Target, a MoaD/ThiS family protein from Candidatus Thorarchaeota: MRVTLLFRGPLAKKFKEGIIEVELDNNANLLDLLSIVIEREGNVRDVWSSPEMIDRDALILCNGIDIGLSRGLDTKMTEGDVIMVLPLIHGG

Starting binder, a nanobody: EVQLVESGGGVVQPGGSLRLSCAASGFKVEDDDLSWVRQAPGKGPEWVSWIFAEGSRRFYADSVKGRFTISRDNSKNTLYLQMNSLRPEDTALYYCARDDDLLRLFLGGYSSQGTLVTVSS

The predicted pose of the binder on its target:
């Protein structure tokens, strides 16, 4: 299945608009997705070394909804999901 | 200085259509990434749609894909959300926001009236 990550804030300037598309296995969750991105993207790895660090430092939305209102990093991924990562330091 | 004012909400029957407007001042709508966010009664905020400043690339939450269209009119400095095939679960207060304001909207502290959309028989 294919999912899209939208990194906002400083990382948006280091990628093409902060957009990453990832092909996942059928049973993958958000933890798996973020682990793959950290391993694949040096720009992300330079800021966060684990999915737990991303969840600590950013608001993560799955299809527009805060993952804290669902299963957090255990949230199941489905075809066409859009994941937005909003760094908390940026808010003001 | 920078302001976004939502309008165009109302009461509509299921299957109906509505277009929301977001009038901007203090910046140009083509210069920022902009979003529509909605909040149903008793629920947390839900990001609905997003448009890039460059390239006019657009994203939608799964719940509205194929039914909603985000757009902007640079000559009127206005962001739009065209909502078709409306359902009762689309009932919510709708807000427009710049990227910088999204955190406040989701975490609290964003002060806007929004525009209310009610979908009922």
């Amino acid at each position: 299945m294919r999912v899209t990550l939208l990194f906002r804030g400083p990382l948006a300037k280091k990628f093409k608009e902060g957009i990453i598309e990832v092909e996942l296995d059928n049973n993958a969750n958000l933890l798996d997705l973020l682990s793959i991105v950290i391993e694949r993207e040096g720009n992300v790895r330079d800021v966060w070394s684990s999915p737990e660090m991303i969840d600590r430092d950013a608001l993560i939305l799955c299809n527009g909804i805060d993952i804290g209102l669902s299963r957090g990093l255990d949230t199941k991924m489905t075809e066409g999901d859009v994941i937005m990562v909003l760094p908390l330091i940026h808010g003001g | 200085e920078v302001q976004l004012v939502e309008s165009g909400g109302g009461v509509v029957q299921p299957g109906g259509s509505l277009r929301l407007s977001c009038a901007a001042s203090g910046f140009k709508v083509e210069d920022d990434d902009l979003s529509w966010v909605r909040q149903a009664p008793g629920k947390g905020p839900e990001w609905v749609s997003w448009i890039f400043a460059e390239g006019s690339r657009r994203f939608y939450a799964d719940s509205v894909k194929g039914r909603f269209t985000i757009s902007r009119d640079n000559s009127k400095n206005t962001l739009y959300l065209q909502m078709n095939s409306l359902r009762p679960e689309d009932t919510a207060l709708y807000y427009c926001a710049r990227d910088d304001d999204l955190l406040r909207l989701f975490l609290g502290g964003y002060s806007s009236q929004g525009t209310l959309v009610t979908v009922s028989s």

The site lay mostly on the target's strands. It combined a hydrophobic surface, including Leu6, Ile19, Leu59, Leu61, Val82, Met84 and Leu86, with the charged Arg8, Glu17 and Glu21 and a loop around Gly64. Residues are numbered sequentially along each chain, with no antibody numbering scheme. All structures and binding changes here are computational predictions, not experimental observations.

## Variant 1: D33Y and E54D

In the starting binder, Asp33 formed a salt bridge with target Arg8, and Glu54 only grazed target Glu17. The variant was predicted to bind better and became the working design.

Tyr33 hydrogen-bonded to target Glu17, while Asp54 had no lasting contact. Binder Trp50 also reached target Ile19, and binder Ala61 met target Asn63. Less negative charge near Glu17 may have helped, though the two changes were not tested separately.

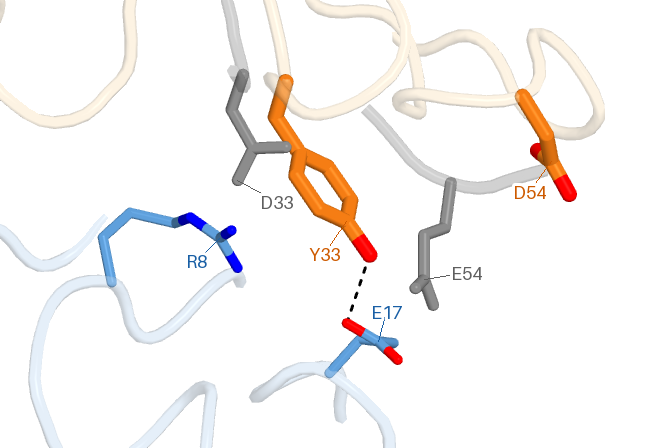
D33Y and E54D with target Arg8 and Glu17, showing old side chains in gray, new ones in orange and target residues in blue. Throughout, dashed lines are the polar contacts of just the one model drawn; the discussion ignores those that don't recur across predictions.

## Variant 2: R57S and L102V

Binder Arg57 made a salt bridge with target Glu21, and Leu102 rested against target Leu86. Computed binding went down, and the working design stayed.

Ser57 had no stable partner, and Val102 only brushed Leu86. Both side chains were probably too short, and serine also lacked the charge to complement Glu21.

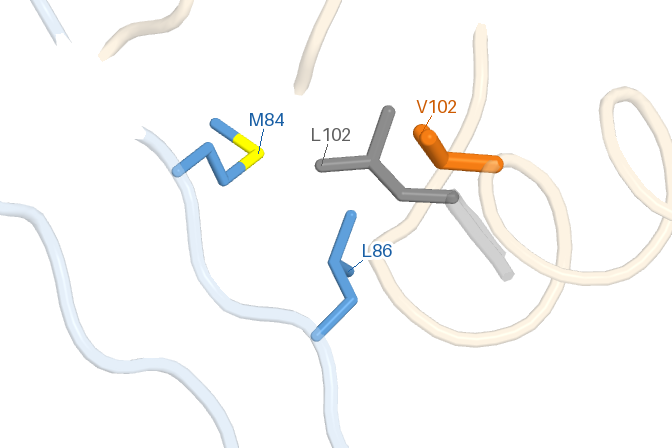
L102V beside target Met84 and Leu86.

## Variant 3: F106M

Binder Phe106 lay against target Leu59 and Leu61. Predicted binding was essentially unchanged, so phenylalanine stayed.

Methionine touched the same two leucines, suggesting that this patch did not require an aromatic ring.

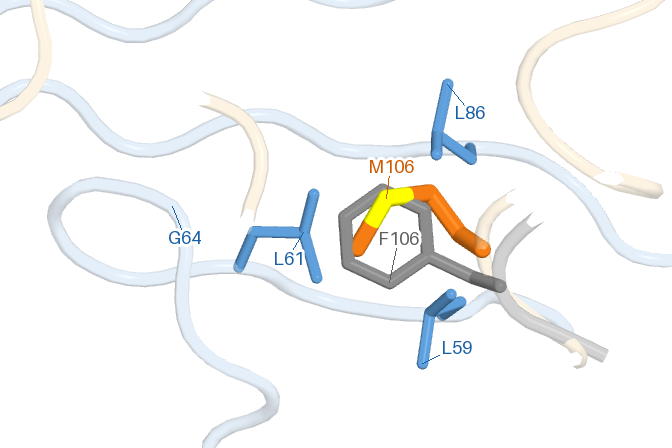
F106M with target Leu59, Leu61, Gly64 and Leu86.

## Variant 4: V29L, L103V and F106L

Binder Val29 had no steady contact, Leu103 touched target Leu59 and Leu88, and Phe106 touched target Leu59 and Leu61. The calculation disfavored the variant, and it was dropped.

Val103 touched Leu86 on the target instead, and Leu106 kept only Leu59. Binder Trp47 also lost its backbone hydrogen bond to target Gly64. The smaller side chains may have covered the leucine patch less well and let the binder shift.

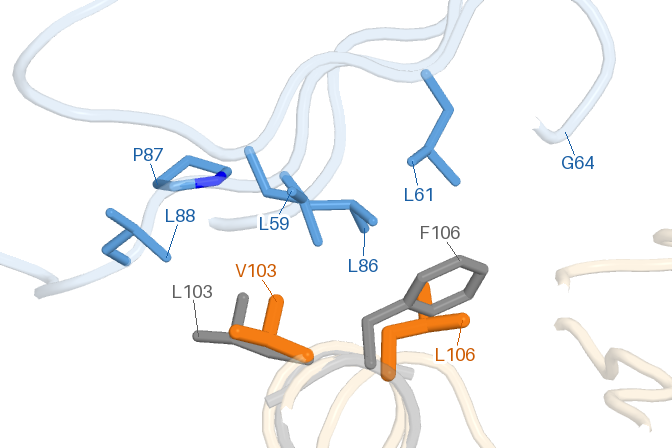
L103V and F106L near target Leu59, Leu61, Leu86 and Leu88.

## Variant 5: K28A

Binder Lys28 had no regular partner on the target. Computed binding stayed about level, and the change was not kept.

Alanine had no partner either, consistent with a position outside the interface.

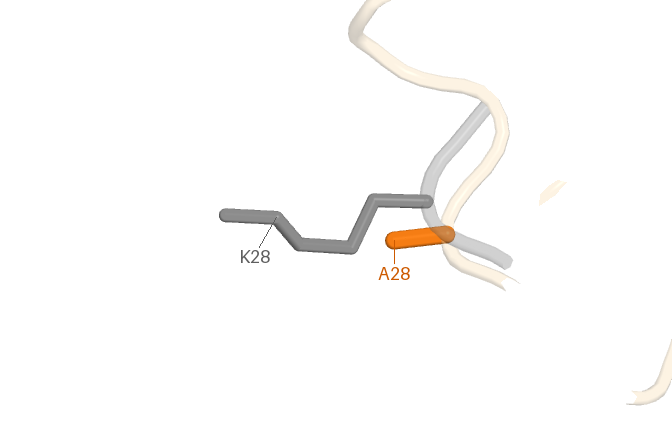
K28A, with no target residue near enough to draw.

## Variant 6: W50L, D99Q and L103P

Binder Trp50 spanned target Leu6, Arg8, Ile19 and Met84. Asp99 formed a salt bridge with target Arg8, and Leu103 touched target Leu59 and Leu88. The variant was predicted to bind worse and was set aside.

Leu50 and Pro103 made only glancing contacts, while Gln99 lay against Arg8 and hydrogen-bonded to it. Thinner packing and the missing charge pair could both have contributed.

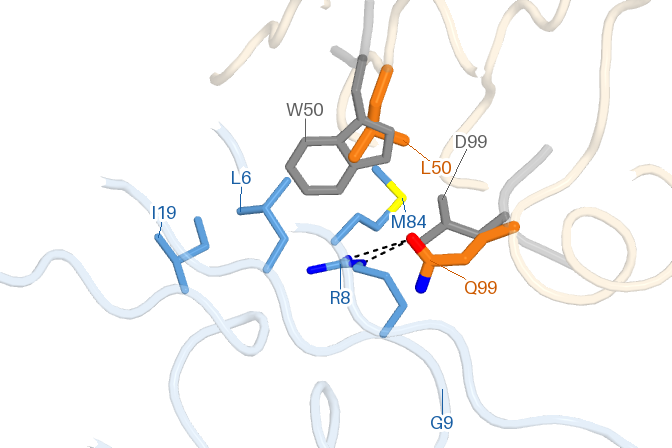
W50L and D99Q with target Leu6, Arg8, Ile19 and Met84.

## Variant 7: R57D, L103W and F106V

Binder Arg57 paired with target Glu21, while Leu103 and Phe106 covered target Leu59, Leu61 and Leu88. Predicted binding was sharply reduced, and none of the changes was kept.

The binder could not be placed reliably, leaving its contacts unknown. Repulsion between Asp57 and Glu21, or crowding by the tryptophan, were plausible causes.

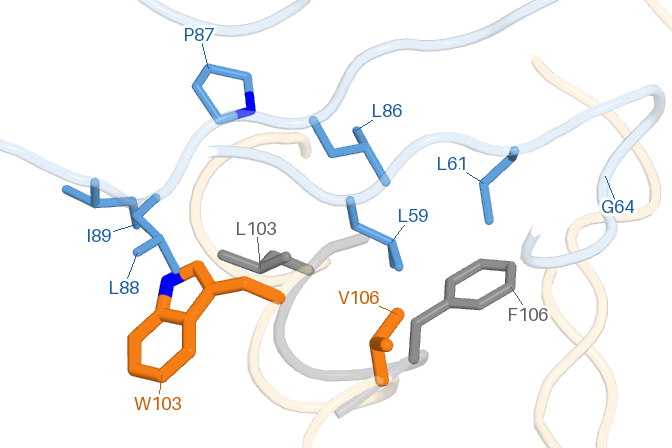
L103W and F106V near target Leu59, Leu61, Leu86 and Leu88.

## Variant 8: L34M

Binder Leu34 made no sustained contact with the target. The change was predicted to destabilize the complex, so leucine stayed.

Met34 made none either, and the contacts did not explain the result. This position usually points into a nanobody's core, so an indirect effect on the nearby loops was possible.

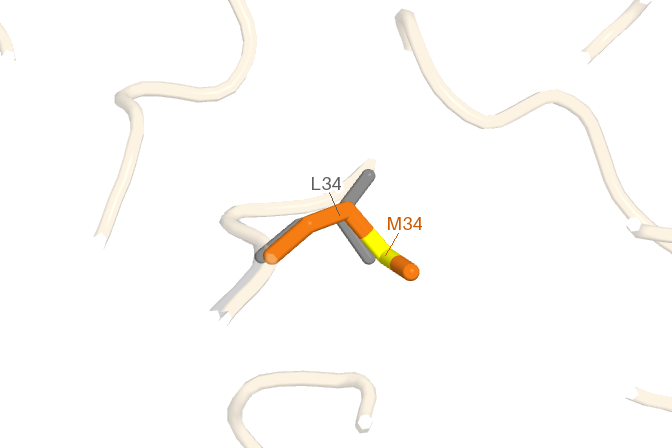
L34M, with no target residue close enough to show.

## Variant 9: F52R, L103I and F106I

Binder Phe52 lay against target Glu17 and Ile19, while Leu103 and Phe106 shared target Leu59, Leu61 and Leu88. Predicted binding improved, and all three changes entered the working design.

Arg52 formed a salt bridge with Glu17. Ile103 added target Leu86 to its position's contacts, and Ile106 kept Leu59 and Leu61. An unfavorable approach between binder Asp62 and target Asp81 also disappeared. Better charge matching and broader packing probably helped, but no single change could be credited.

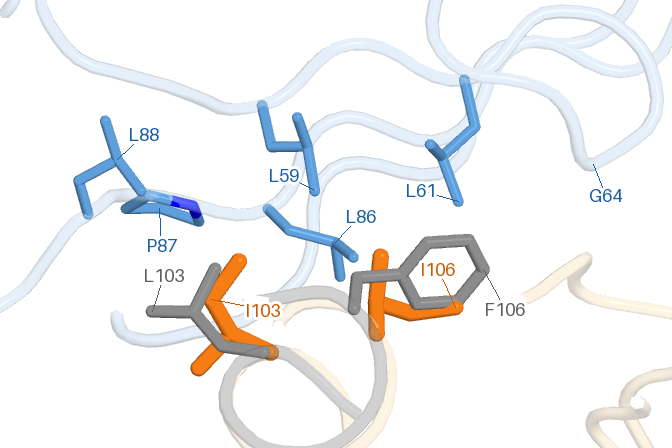
L103I and F106I with target Leu59, Leu61, Leu86 and Leu88.

## Variant 10: R57I

Binder Arg57 still formed its salt bridge with target Glu21. Computed binding went down steeply, and arginine was retained.

Ile57 only skimmed target Ile19. Binder Trp47 lost its backbone hydrogen bond to target Gly64 and its contact with target Val82, and binder Glu46 parted from target Ile65. This single change suggested that the salt bridge helped hold the wider interface in position.

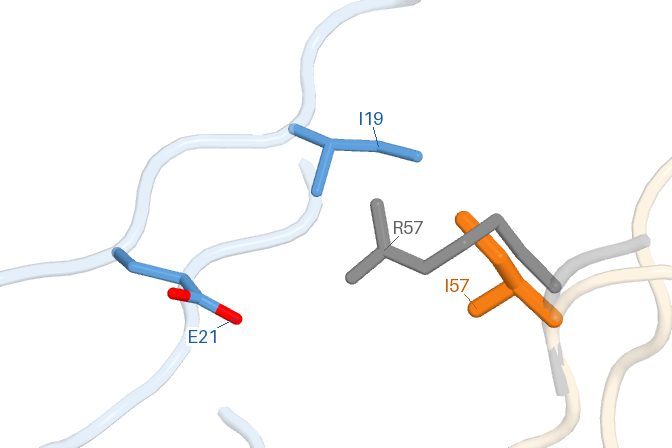
R57I beside target Ile19 and Glu21.

## Variant 11: D32E, Y33F and R57K

Binder Asp32 had no stable contact, Tyr33 lay against target Glu17 and hydrogen-bonded to it, and Arg57 paired with target Glu21. The variant was predicted to bind far worse and was discarded.

Glu32 found no partner, Phe33 kept the packing without the hydrogen bond, and Lys57 preserved the salt bridge. Binder Trp47 again lost its backbone bond to target Gly64. The tyrosine hydroxyl, arginine's particular geometry or both may have mattered.

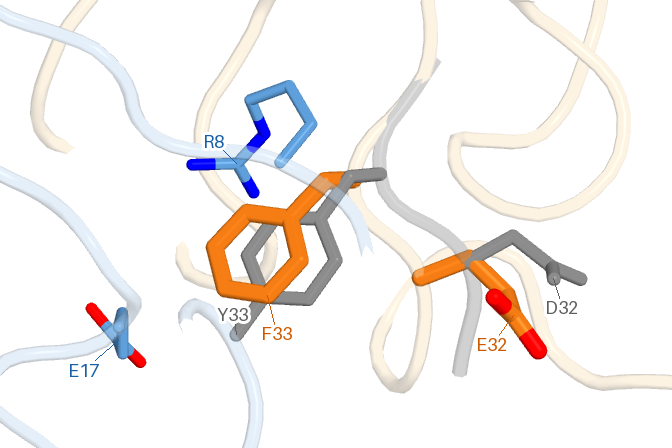
Y33F and D32E with target Arg8 and Glu17.

## Variant 12: L102Y and R104Q

Binder Leu102 sat against target Met84 and Leu86, while Arg104 had no steady contact. The calculation strongly disfavored the pair, leaving the working design as it was.

No dependable binding arrangement emerged. Tyrosine may have been too bulky for the space, although an indirect role for Arg104 could not be excluded.

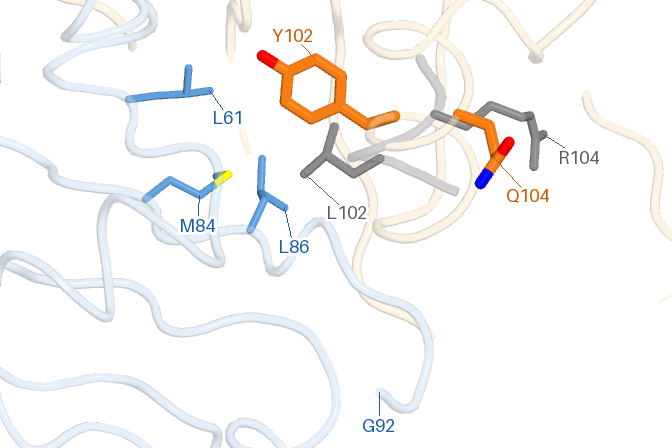
L102Y and R104Q near target Leu61, Met84 and Leu86.

## Variant 13: I106M

Binder Ile106 touched target Leu59 and Leu61. Computed binding went up, and Met106 joined the working design.

Methionine kept both contacts and added target Leu86, probably through its longer, more flexible side chain. In variant 3 it had made no appreciable difference, but there it replaced phenylalanine in a binder with different residues at 52 and 103.

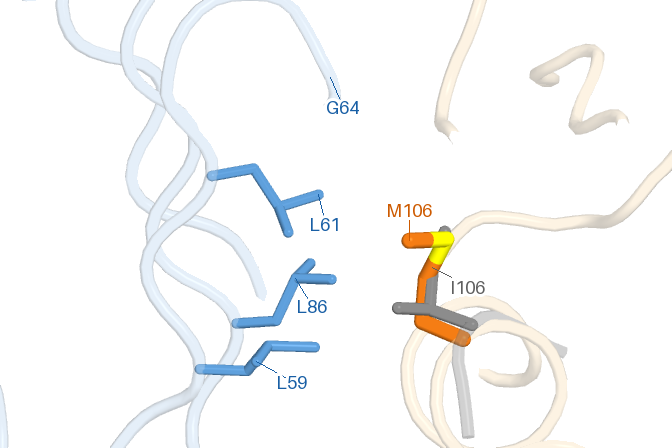
I106M with target Leu59, Leu61, Gly64 and Leu86.

## Variant 14: R52L, F59S and D99Y

Binder Arg52 and Asp99 formed salt bridges with target Glu17 and Arg8, respectively. Binder Phe59 covered target Thr4, Leu6, Ile19 and Val82. Predicted binding was greatly reduced, and the changes were dropped.

The modelled complex was too uncertain to assign contacts. Removing two charge pairs and a broad hydrophobic contact together probably left too little to orient the binder.

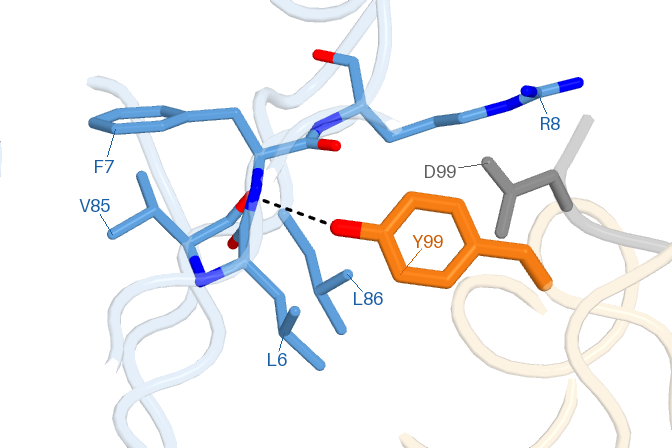
D99Y near target Leu6, Arg8 and Leu86.

## Variant 15: F59L and I103M

Binder Phe59 touched target Thr4, Leu6, Ile19 and Val82, while Ile103 touched target Leu59, Leu86 and Leu88. The variant was predicted to bind worse and was not adopted.

The binder's new leucine reached only target Leu6, whereas Met103 kept its position's contacts and added target Pro87. Losing the aromatic ring therefore seemed the likelier cause.

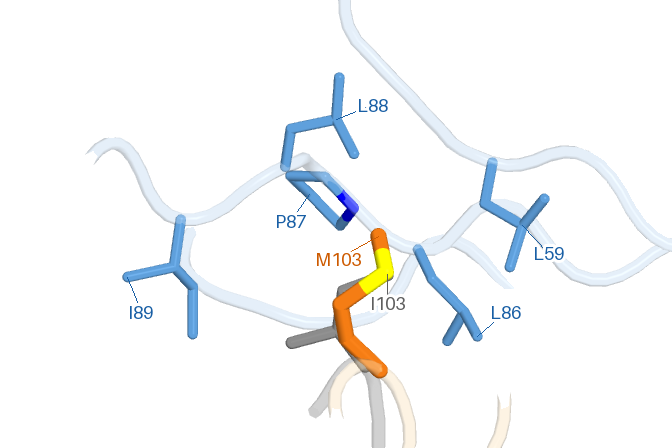
I103M with target Leu59, Leu86, Pro87 and Leu88.

## Variant 16: Y33D, R52S and M106I

Binder Tyr33 and Arg52 both engaged target Glu17, and Met106 touched target Leu59, Leu61 and Leu86. The changes were predicted to destabilize the complex and were not kept.

Asp33 regained its salt bridge with target Arg8, but neither it nor Ser52 held Glu17. Ile106 lost Leu86, reversing variant 13. The restored charge pair apparently could not offset these losses.

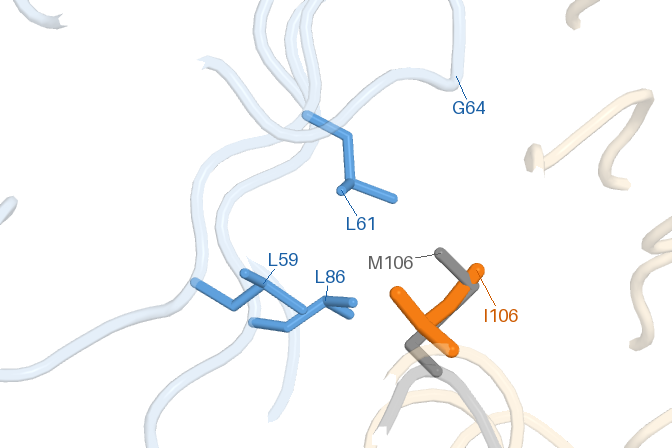
M106I beside target Leu59, Leu61, Gly64 and Leu86.

## Variant 17: W50Y, R52S and L102G

Binder Trp50 lay across target Arg8, Ile19 and Met84, Arg52 paired with target Glu17, and Leu102 touched target Met84 and Leu86. Computed binding fell sharply, so the working design stayed.

Tyr50 hydrogen-bonded to Arg8 but lost Ile19, Ser52 hardly reached Glu17, and Gly102 had no lasting contact. Binder Tyr33 also let go of Glu17. The new hydrogen bond was probably poor compensation for the lost packing and charge pairing.

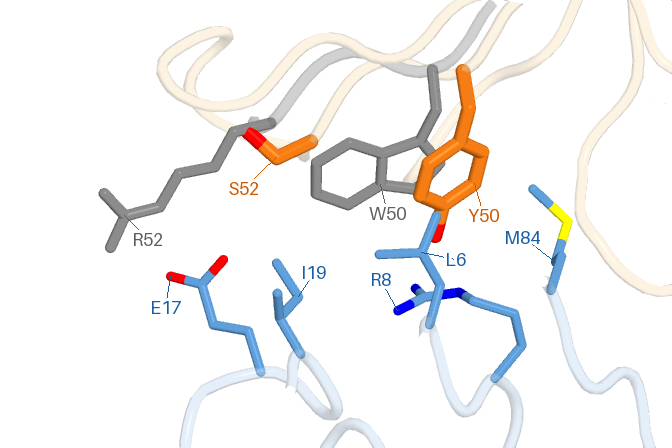
W50Y and R52S with target Arg8, Glu17, Ile19 and Met84.

## The resulting design

The best design overall was variant 13: EVQLVESGGGVVQPGGSLRLSCAASGFKVEDDYLSWVRQAPGKGPEWVSWIRADGSRRFYADSVKGRFTISRDNSKNTLYLQMNSLRPEDTALYYCARDDDLIRLMLGGYSSQGTLVTVSS

It carried D33Y, F52R, E54D, L103I and F106M. It was predicted to bind far better than the starting nanobody, and its interface was modelled with confidence.

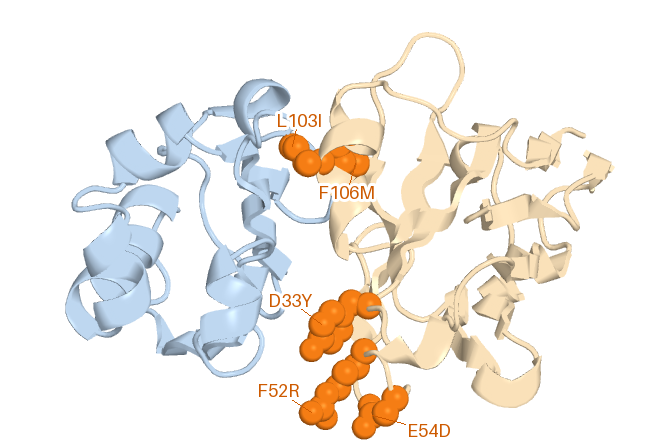
The final complex, with the target in pale blue, the binder in pale orange and side chains that differ from the start as orange spheres.

## What this target wants from a binder

The predictions favored broad hydrophobic coverage of the target's strands. Binder Trp47, Trp50 and Phe59 laid large aromatic rings over the surface around target Ile19, Val82 and Met84. Trp47, never itself changed, also made a backbone hydrogen bond to target Gly64. The target's leucine patch suited medium-sized nonpolar side chains: Leu102, Ile103 and Met106, with methionine preferred over isoleucine at 106.

They also favored a partner for each of the site's charges: binder Arg57 for target Glu21, binder Arg52 and Tyr33 for target Glu17, and binder Asp99 for target Arg8. The evidence was clearest for Arg57, since every variant that replaced it was disfavored, including one with no other change.

On these predictions, a binder should avoid replacing Arg57, putting methionine at 34, shrinking the side chains at 50, 59, 102 or 103, or placing bulky aromatics at 102 or 103. The advice on size is less certain, because it came from variants with several changes at once.